# Mutating an antibody Fv against a bacterial diguanylate cyclase

The target is a bacterial diguanylate cyclase: MMSTGIWLAIGCWWRSRGLLRERTRQSDSVGRWGGEEFLVLCPQTGLSQAEIGAERIRDAVGGRDFGLGHRLSLSAGVAELRPDDTPDSLLQRADEALYRAKRSGRDRVCVAP

The starting Fv, numbered sequentially along each chain: VH: QVQLVQSGAEVKKPGSSVKVSCKASGGDFLLASISWVRQAPGQGLEWMGWISSLFVTTNYAQKFQGRVIITADESSNTAYMELNSLKSEDTAVYYCAKHYNMIIIFPGRTHTKGMDIWGQGTMVTVSS VL: DIVLTQTPLSLPVSLGDQASISCRSSQSLVFLFGITLLHWYLQKPGQSPKLLIYKVSNRASGVPDRFSGSGSGTDFTLKISRVEAEDLGVYFCSQADLRFRFTFGAGTKLELK

The predicted pose of the binder on its target:
Amino acid sequence: MMSTGIWLAIGCWWRSRGLLRERTRQSDSVGRWGGEEFLVLCPQTGLSQAEIGAERIRDAVGGRDFGLGHRLSLSAGVAELRPDDTPDSLLQRADEALYRAKRSGRDRVCVAP
Amino acid sequence: QVQLVQSGAEVKKPGSSVKVSCKASGGDFLLASISWVRQAPGQGLEWMGWISSLFVTTNYAQKFQGRVIITADESSNTAYMELNSLKSEDTAVYYCAKHYNMIIIFPGRTHTKGMDIWGQGTMVTVSS
Amino acid sequence: DIVLTQTPLSLPVSLGDQASISCRSSQSLVFLFGITLLHWYLQKPGQSPKLLIYKVSNRASGVPDRFSGSGSGTDFTLKISRVEAEDLGVYFCSQADLRFRFTFGAGTKLELK
Repeated sequence: MMSTGIWLAIGCWWRSRGLLRERTRQSDSVGRWGGEEFLVLCPQTGLSQAEIGAERIRDAVGGRDFGLGHRLSLSAGVAELRPDDTPDSLLQRADEALYRAKRSGRDRVCVAP
Repeated sequence: QVQLVQSGAEVKKPGSSVKVSCKASGGDFLLASISWVRQAPGQGLEWMGWISSLFVTTNYAQKFQGRVIITADESSNTAYMELNSLKSEDTAVYYCAKHYNMIIIFPGRTHTKGMDIWGQGTMVTVSS
Repeated sequence: DIVLTQTPLSLPVSLGDQASISCRSSQSLVFLFGITLLHWYLQKPGQSPKLLIYKVSNRASGVPDRFSGSGSGTDFTLKISRVEAEDLGVYFCSQADLRFRFTFGAGTKLELK
């Protein structure tokens, strides 16, 4: 039986520097997020706050009966916007942290350096 | 069915404070956030700030920074807005409204809404 | 802060007329992934505002299809194909930039001639 989980890549920021005003197509980056993977953007949220929120969501998901005959888990990768990030590099860092969460046993939150 | 129910009308003197409550019921509030929006008589809508208990964050409009305190009690699903140093210009109807502080992107689309549920409003009258 | 300018401020109509309300933003609302957080609200006399249109063109639950939203960049339009008595009230456009700092237009009062 496939163990199904929810996978979140989380990009967050307190301050923005024009990253949020996109002048080019972004569909290529979003098109890589398929299946049960979700991208979540959290404005006005620092890395510590985003990690706390992700852990709360993970706890709630793991503790809830969704009527599926098994419990769901949540794995998340969290990245905070850096001055030198582009939209794609922020998402890539969140995705890399998510990858580490999956590889380290799932059902956990990892933060990008 | 999600509902936001606010505390009753208040009459206040200049220089005092008011604290308005907003109790949420009838839904999953894990991802929800609460904004406070006011409307002076005959005027438009003015956003004051929001709280997200999920992330333990608040954000205040610049005009109200230093005078407004927005808090929440997760155990009772209640948000509060306290406005200090009241002036006659603060006479308004104060609304709470539910929204999300997250933009969730599904494959092929984005899902984010505005303030989709509003409380009934609380009239605060500031007069000497 | 982003300023939203609505025109007209008062829009007298006869029942059955088509109505068109403009909202112009002081800066582009096209953000990461083409996200535009431009919303419309209707406030009927004595009532709380109600969400009408979100993300430019999406009707909220229960909103009739005579309401449509359109636009991009800095220029947005709400149209009502045939005005009914229940449509009378004040229409507000709103934006939430990706810091989720909300601003509203001044409102457009839709009223009978």

All structures and binding effects described here are computed predictions, not measurements.

## CDR-H1 and the light-chain loops

Candidate 1 combines heavy-chain L to W at position 31 with light-chain F to Q at position 33. With these mutations, the binder's predicted hold on the target loosens. Heavy-chain W31 still rests against target I57. Light-chain F33, however, lies against target V30, L39, L41 and L91, whereas Q33 keeps only V30, adding a hydrogen bond to its backbone. Losing this hydrophobic cover is the likelier cause, although neither mutation is tested alone. Both are discarded.

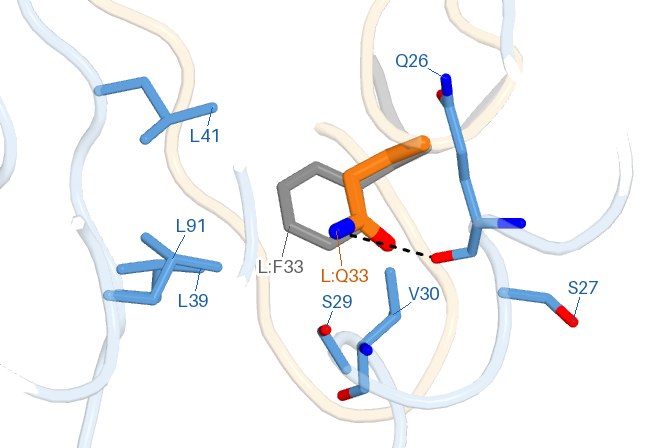
Light-chain F to Q at position 33, with the old side chain gray, the new one orange, and target residues including V30, L39, L41 and L91 blue. Throughout, dashed lines are the polar contacts of just the one model drawn; a bond that most other predictions lack is treated as absent in the text.

Candidate 2 makes two light-chain mutations, L to I at position 32 and R to S at position 99. Swapped into the running best, they boost predicted binding. I32 keeps the backbone hydrogen bond with target L20 and the contact with P87, but packs against L20 instead of L41. S99 largely gives up the arginine's contact with target Q44, while light-chain V30 gains one with target E22. The credit cannot be divided, and both mutations enter the running best.

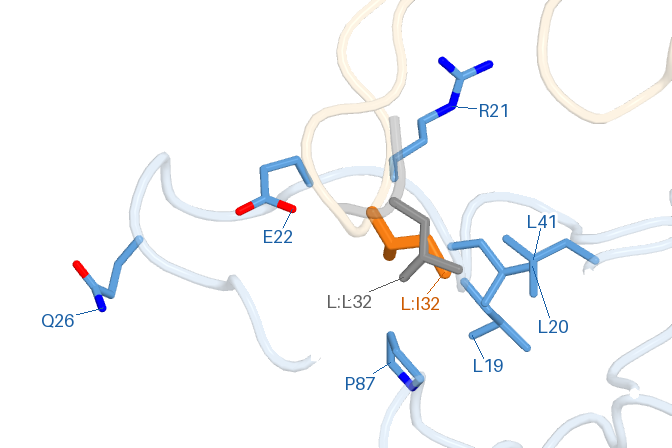
Light-chain L to I at position 32, near target L20, E22, L41 and P87.

## CDR-H3 and CDR-H2

Candidate 3 pairs heavy-chain I to P at position 105 with light-chain I to L at position 32. Predicted affinity goes down. Heavy-chain I105 contacts target V30, L39 and L41 and pairs its backbone with that of L39, in a strand. Proline, which has no amide hydrogen to donate, loses the bond and packs only against L39. Light-chain L32 keeps the isoleucine's contacts, making proline the more plausible culprit. Neither is kept.

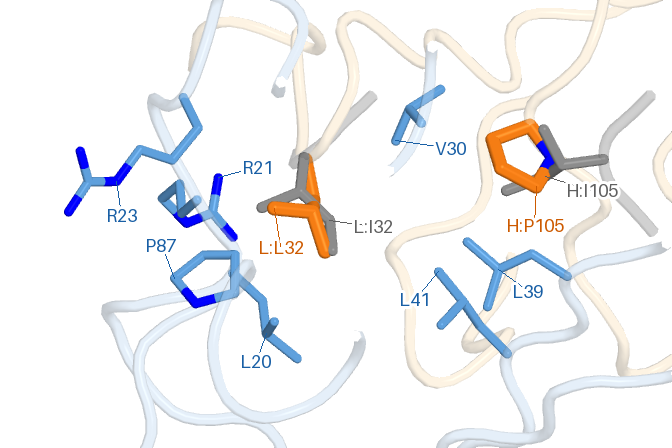
Light-chain I to L at position 32 and heavy-chain I to P at position 105, with target L20, V30, L39, L41 and P87.

In candidate 4, with heavy-chain N to D at position 101, the modelled grip on the target slackens. Both side chains only graze target C42 and P43, and heavy-chain I105 loses its contact with target V30. These small changes explain little, though a charge beside a nonpolar surface may be costly. N101 stays.

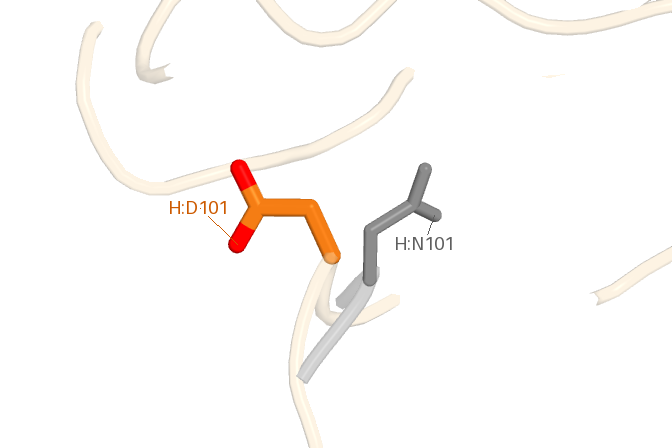
Heavy-chain N to D at position 101, with the old binder laid onto the new pose and no target residue close enough to draw.

Candidate 5 introduces heavy-chain I to E at position 103, which severely impairs predicted binding. The backbone hydrogen bond with target L41 survives, but nearby contacts shift: heavy-chain F106 moves from target F38 to V30 and W33, and light-chain F33 loses target L39. A carboxylate probably sheds water here without finding a compensating partner. I103 is retained.

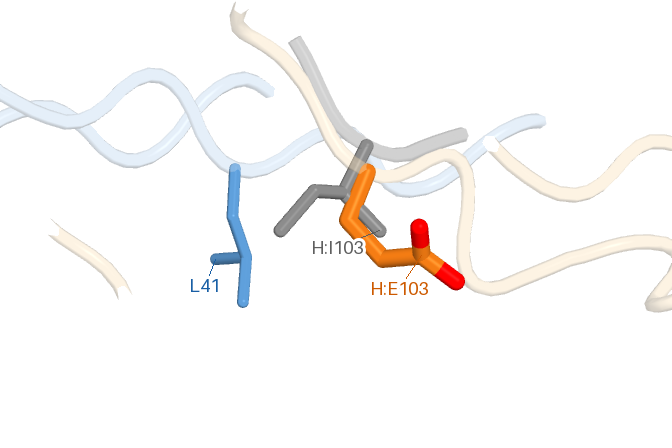
Heavy-chain I to E at position 103, beside target L41.

Candidate 6 carries two heavy-chain mutations, L to W at position 54 and I to L at position 103. Computed affinity falls sharply. L54 fits against target G53 and I57 on a helix; the larger W54 leaves G53 and lies over R56, I57 and A60. L103 keeps the backbone bond with target L41 and adds packing there. Elsewhere, heavy-chain F55 loses target Q49, and light-chain L98 loses target W13. The altered shapes may disturb the binder's seating, but neither mutation is isolated. Both are dropped.

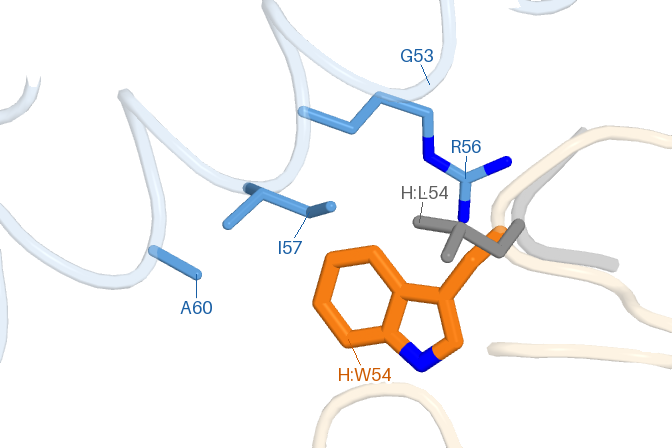
Heavy-chain L to W at position 54, against target G53, R56, I57 and A60.

In candidate 7, with heavy-chain P to R at position 107, the predicted hold tightens. Proline simply rests on target G34, whereas arginine forms a backbone hydrogen bond with it, and heavy-chain F106 gains contact with target E37. Releasing proline's constraint may let the backbone fit this acidic loop, which should also suit a positive charge. R107 joins the running best.

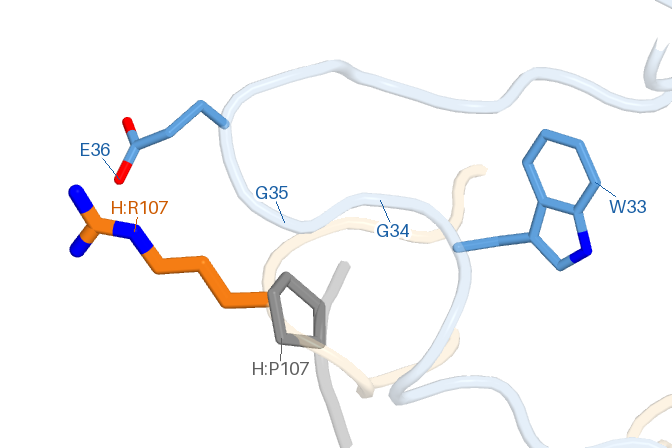
Heavy-chain P to R at position 107, with target W33, G34, G35 and E36.

## The light-chain loops and CDR-H3

Candidate 8 places light-chain L to S at position 98 in the running best, and predicted binding hardly alters. The backbone hydrogen bond to target W13 persists. Serine gives up leucine's packing against target W13 and L20 but bonds to S16, while light-chain F31 picks up target W13. The gains appear to offset the losses, and L98 stays.

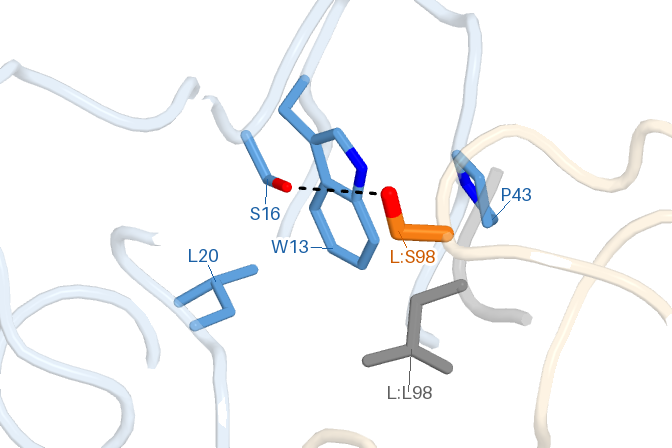
Light-chain L to S at position 98, near target W13, S16, L20 and P43.

Candidate 9 repeats light-chain L to S at position 98 and adds light-chain A to F at position 60. Expected affinity is essentially flat. Position 60, in CDR-L2, makes no lasting target contact with either side chain, and S98 makes the same trade as before. Light-chain I32 loses its backbone bond with target L20 without evident net cost. Neither mutation is adopted.

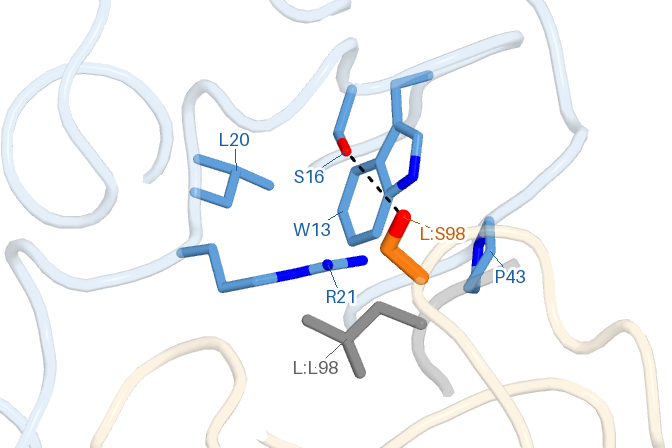
Light-chain L to S at position 98, with target W13, S16, L20 and R21.

Candidate 10 joins heavy-chain I to F at position 105 to light-chain L to S at position 98. The modelled hold is about unchanged. F105 preserves the backbone bond with target L39 and packs against V30, L39 and L41, while S98 again bonds to target S16. Set beside the proline result, this suggests that position 105 tolerates a larger hydrophobic residue if backbone pairing survives. The running best stands.

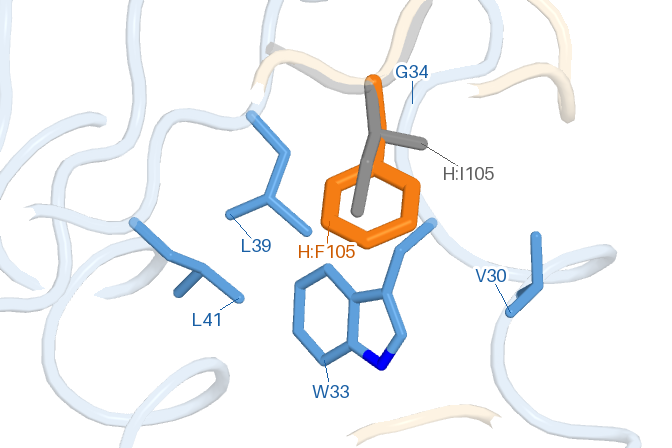
Heavy-chain I to F at position 105, near target V30, L39 and L41.

Candidate 11 brings in heavy-chain T to Y at position 112, which strengthens predicted binding. Neither residue at this CDR-H3 position touches the target consistently, so the contacts do not explain the gain. Y112 is carried forward.

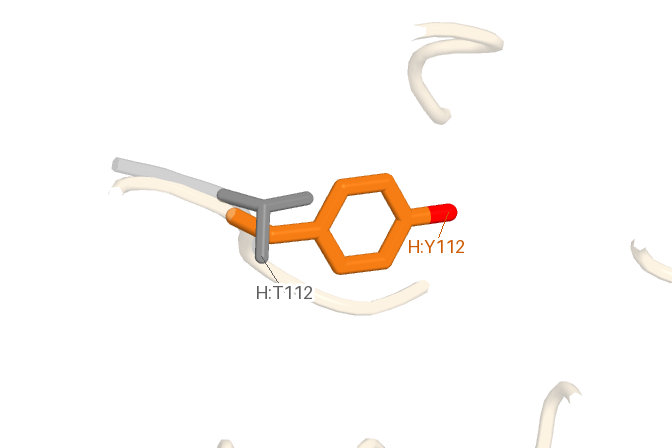
Heavy-chain T to Y at position 112, with no target residue close enough to draw.

Candidate 12 is light-chain Q to M at position 27, and computed affinity stays roughly level. Glutamine hydrogen-bonds to target R21, whereas methionine packs against it. Arginine offers both a polar tip and an aliphatic stem, so the two contacts may be worth about the same. Q27 remains.

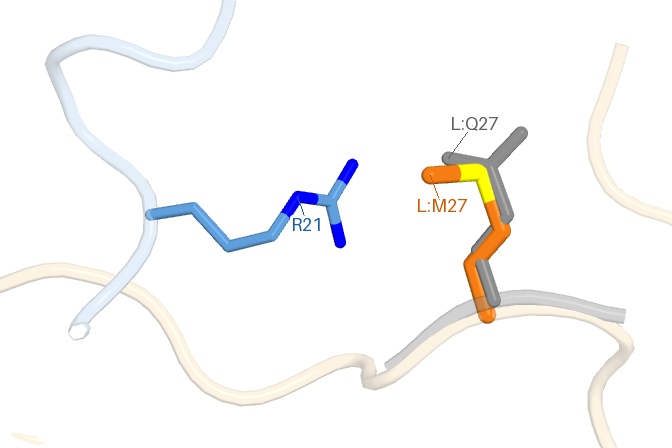
Light-chain Q to M at position 27, beside target R21.

## The target's helix and loops

In candidate 13, with heavy-chain L to N at position 54, the predicted hold weakens. Leucine covers target G53 and I57, and its backbone bonds to R56; asparagine merely brushes these residues. Because glycine has no side chain, G53 leaves a hollow on the helix that a nonpolar leucine probably fills better than a polar amide. L54 is kept.

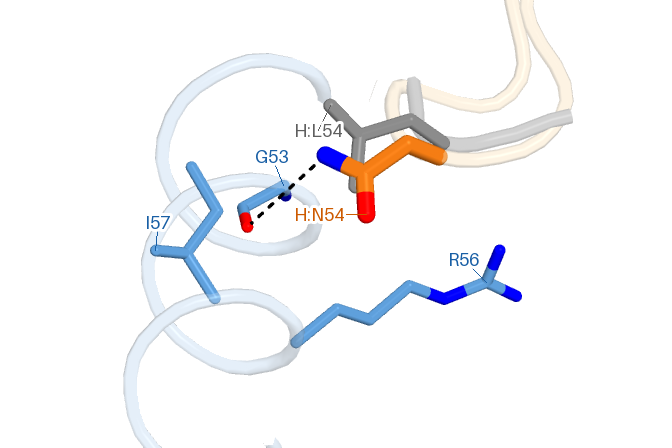
Heavy-chain L to N at position 54, with target G53, R56 and I57.

Candidate 14 combines heavy-chain G to W at position 108 with light-chain V to H at position 30. Swapped into the running best, they leave predicted binding much as it was. Where glycine scarcely reaches the target, W108 covers target V30, G31, G34 and G35 and forms a backbone bond with G34. Light-chain H30, however, loses valine's packing and backbone bond with target E22. A gain and a loss may cancel, or both may be minor. Neither mutation is kept.

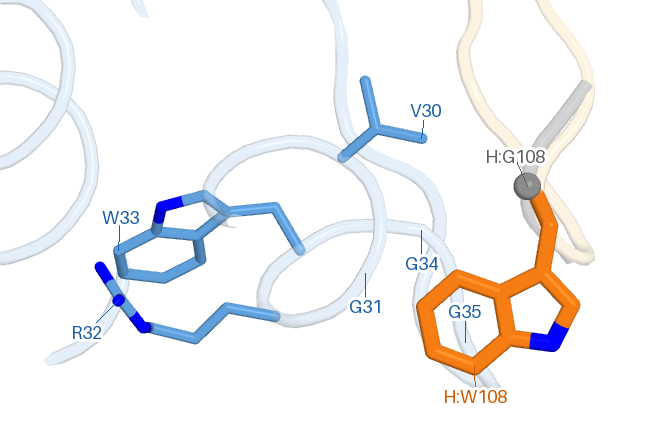
Heavy-chain G to W at position 108, along target V30 through G35.

Candidate 15 has heavy-chain R to Q at position 107 and light-chain I to L at position 32. Predicted affinity is about level. In the model of the running best, R107 now forms a salt bridge with target E36, which glutamine loses. L32 keeps the isoleucine's contacts and adds target L41. Either that packing compensates, or the earlier gain at 107 owes more to removing proline than to adding charge. R107 and I32 stay.

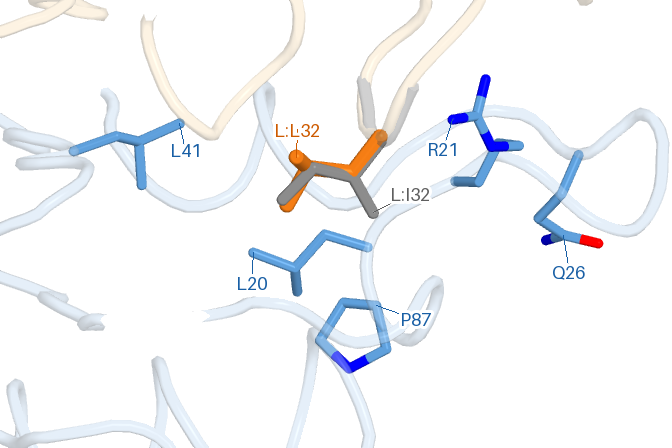
Light-chain I to L at position 32, near target L20, L41 and P87.

In candidate 16, with heavy-chain L to V at position 30, the computed hold scarcely changes. Both residues only skim the helix around target R56. Heavy-chain M102 replaces heavy-chain L31 against target I57, and heavy-chain L54 loses its backbone bond to target R56. Position 30 seems peripheral, and L30 is retained.

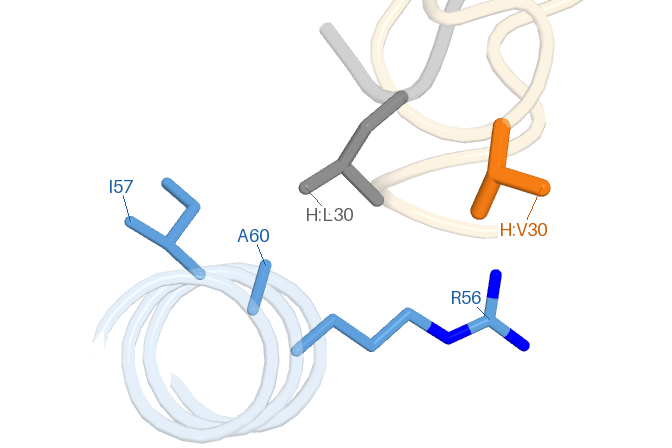
Heavy-chain L to V at position 30, with target R56, I57 and A60.

## The whole interface

The overall best is candidate 11, predicted to bind far better than the starting Fv. It carries light-chain I32 and S99 and heavy-chain R107 and Y112.

Its sequence is: VH: QVQLVQSGAEVKKPGSSVKVSCKASGGDFLLASISWVRQAPGQGLEWMGWISSLFVTTNYAQKFQGRVIITADESSNTAYMELNSLKSEDTAVYYCAKHYNMIIIFRGRTHYKGMDIWGQGTMVTVSS VL: DIVLTQTPLSLPVSLGDQASISCRSSQSLVFIFGITLLHWYLQKPGQSPKLLIYKVSNRASGVPDRFSGSGSGTDFTLKISRVEAEDLGVYFCSQADLSFRFTFGAGTKLELK

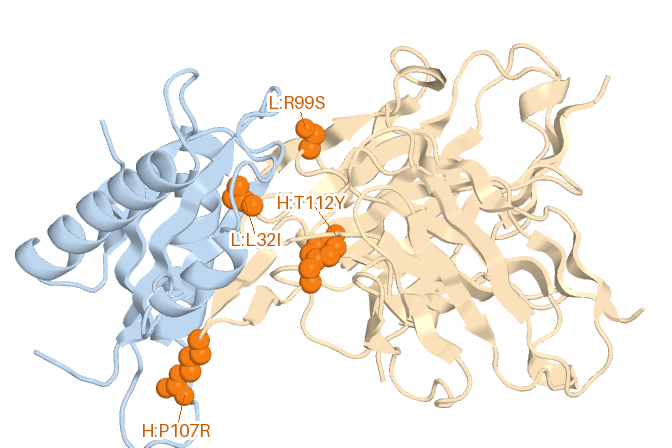
The final complex, with the target pale blue, the binder pale orange and the side chains that differ from the start as orange spheres.

The predictions favor a CDR-H3 that pairs its backbone with target L39 and L41, using hydrophobic residues: isoleucine at heavy-chain position 103, and isoleucine or phenylalanine at 105. At heavy-chain 107 they prefer arginine to proline, though the charge may be dispensable, and at 112 they prefer tyrosine to threonine for no visible reason.

Around this core, they favor leucine at heavy-chain 54 against target G53 and I57, beside the extensively packed but untested heavy-chain F55. They also favor designs with phenylalanine at light-chain 33 over target V30, L39 and L91, and with light-chain I32 and S99 together. Light-chain positions 27 and 98 accept either polar or nonpolar contacts.

The changes to avoid are negative charge at heavy-chain 101 or 103 and a small polar residue at heavy-chain 54. On the weaker evidence of paired mutations, the predictions also disfavor proline at heavy-chain 105, glutamine at light-chain 33, and heavy-chain W54 combined with L103.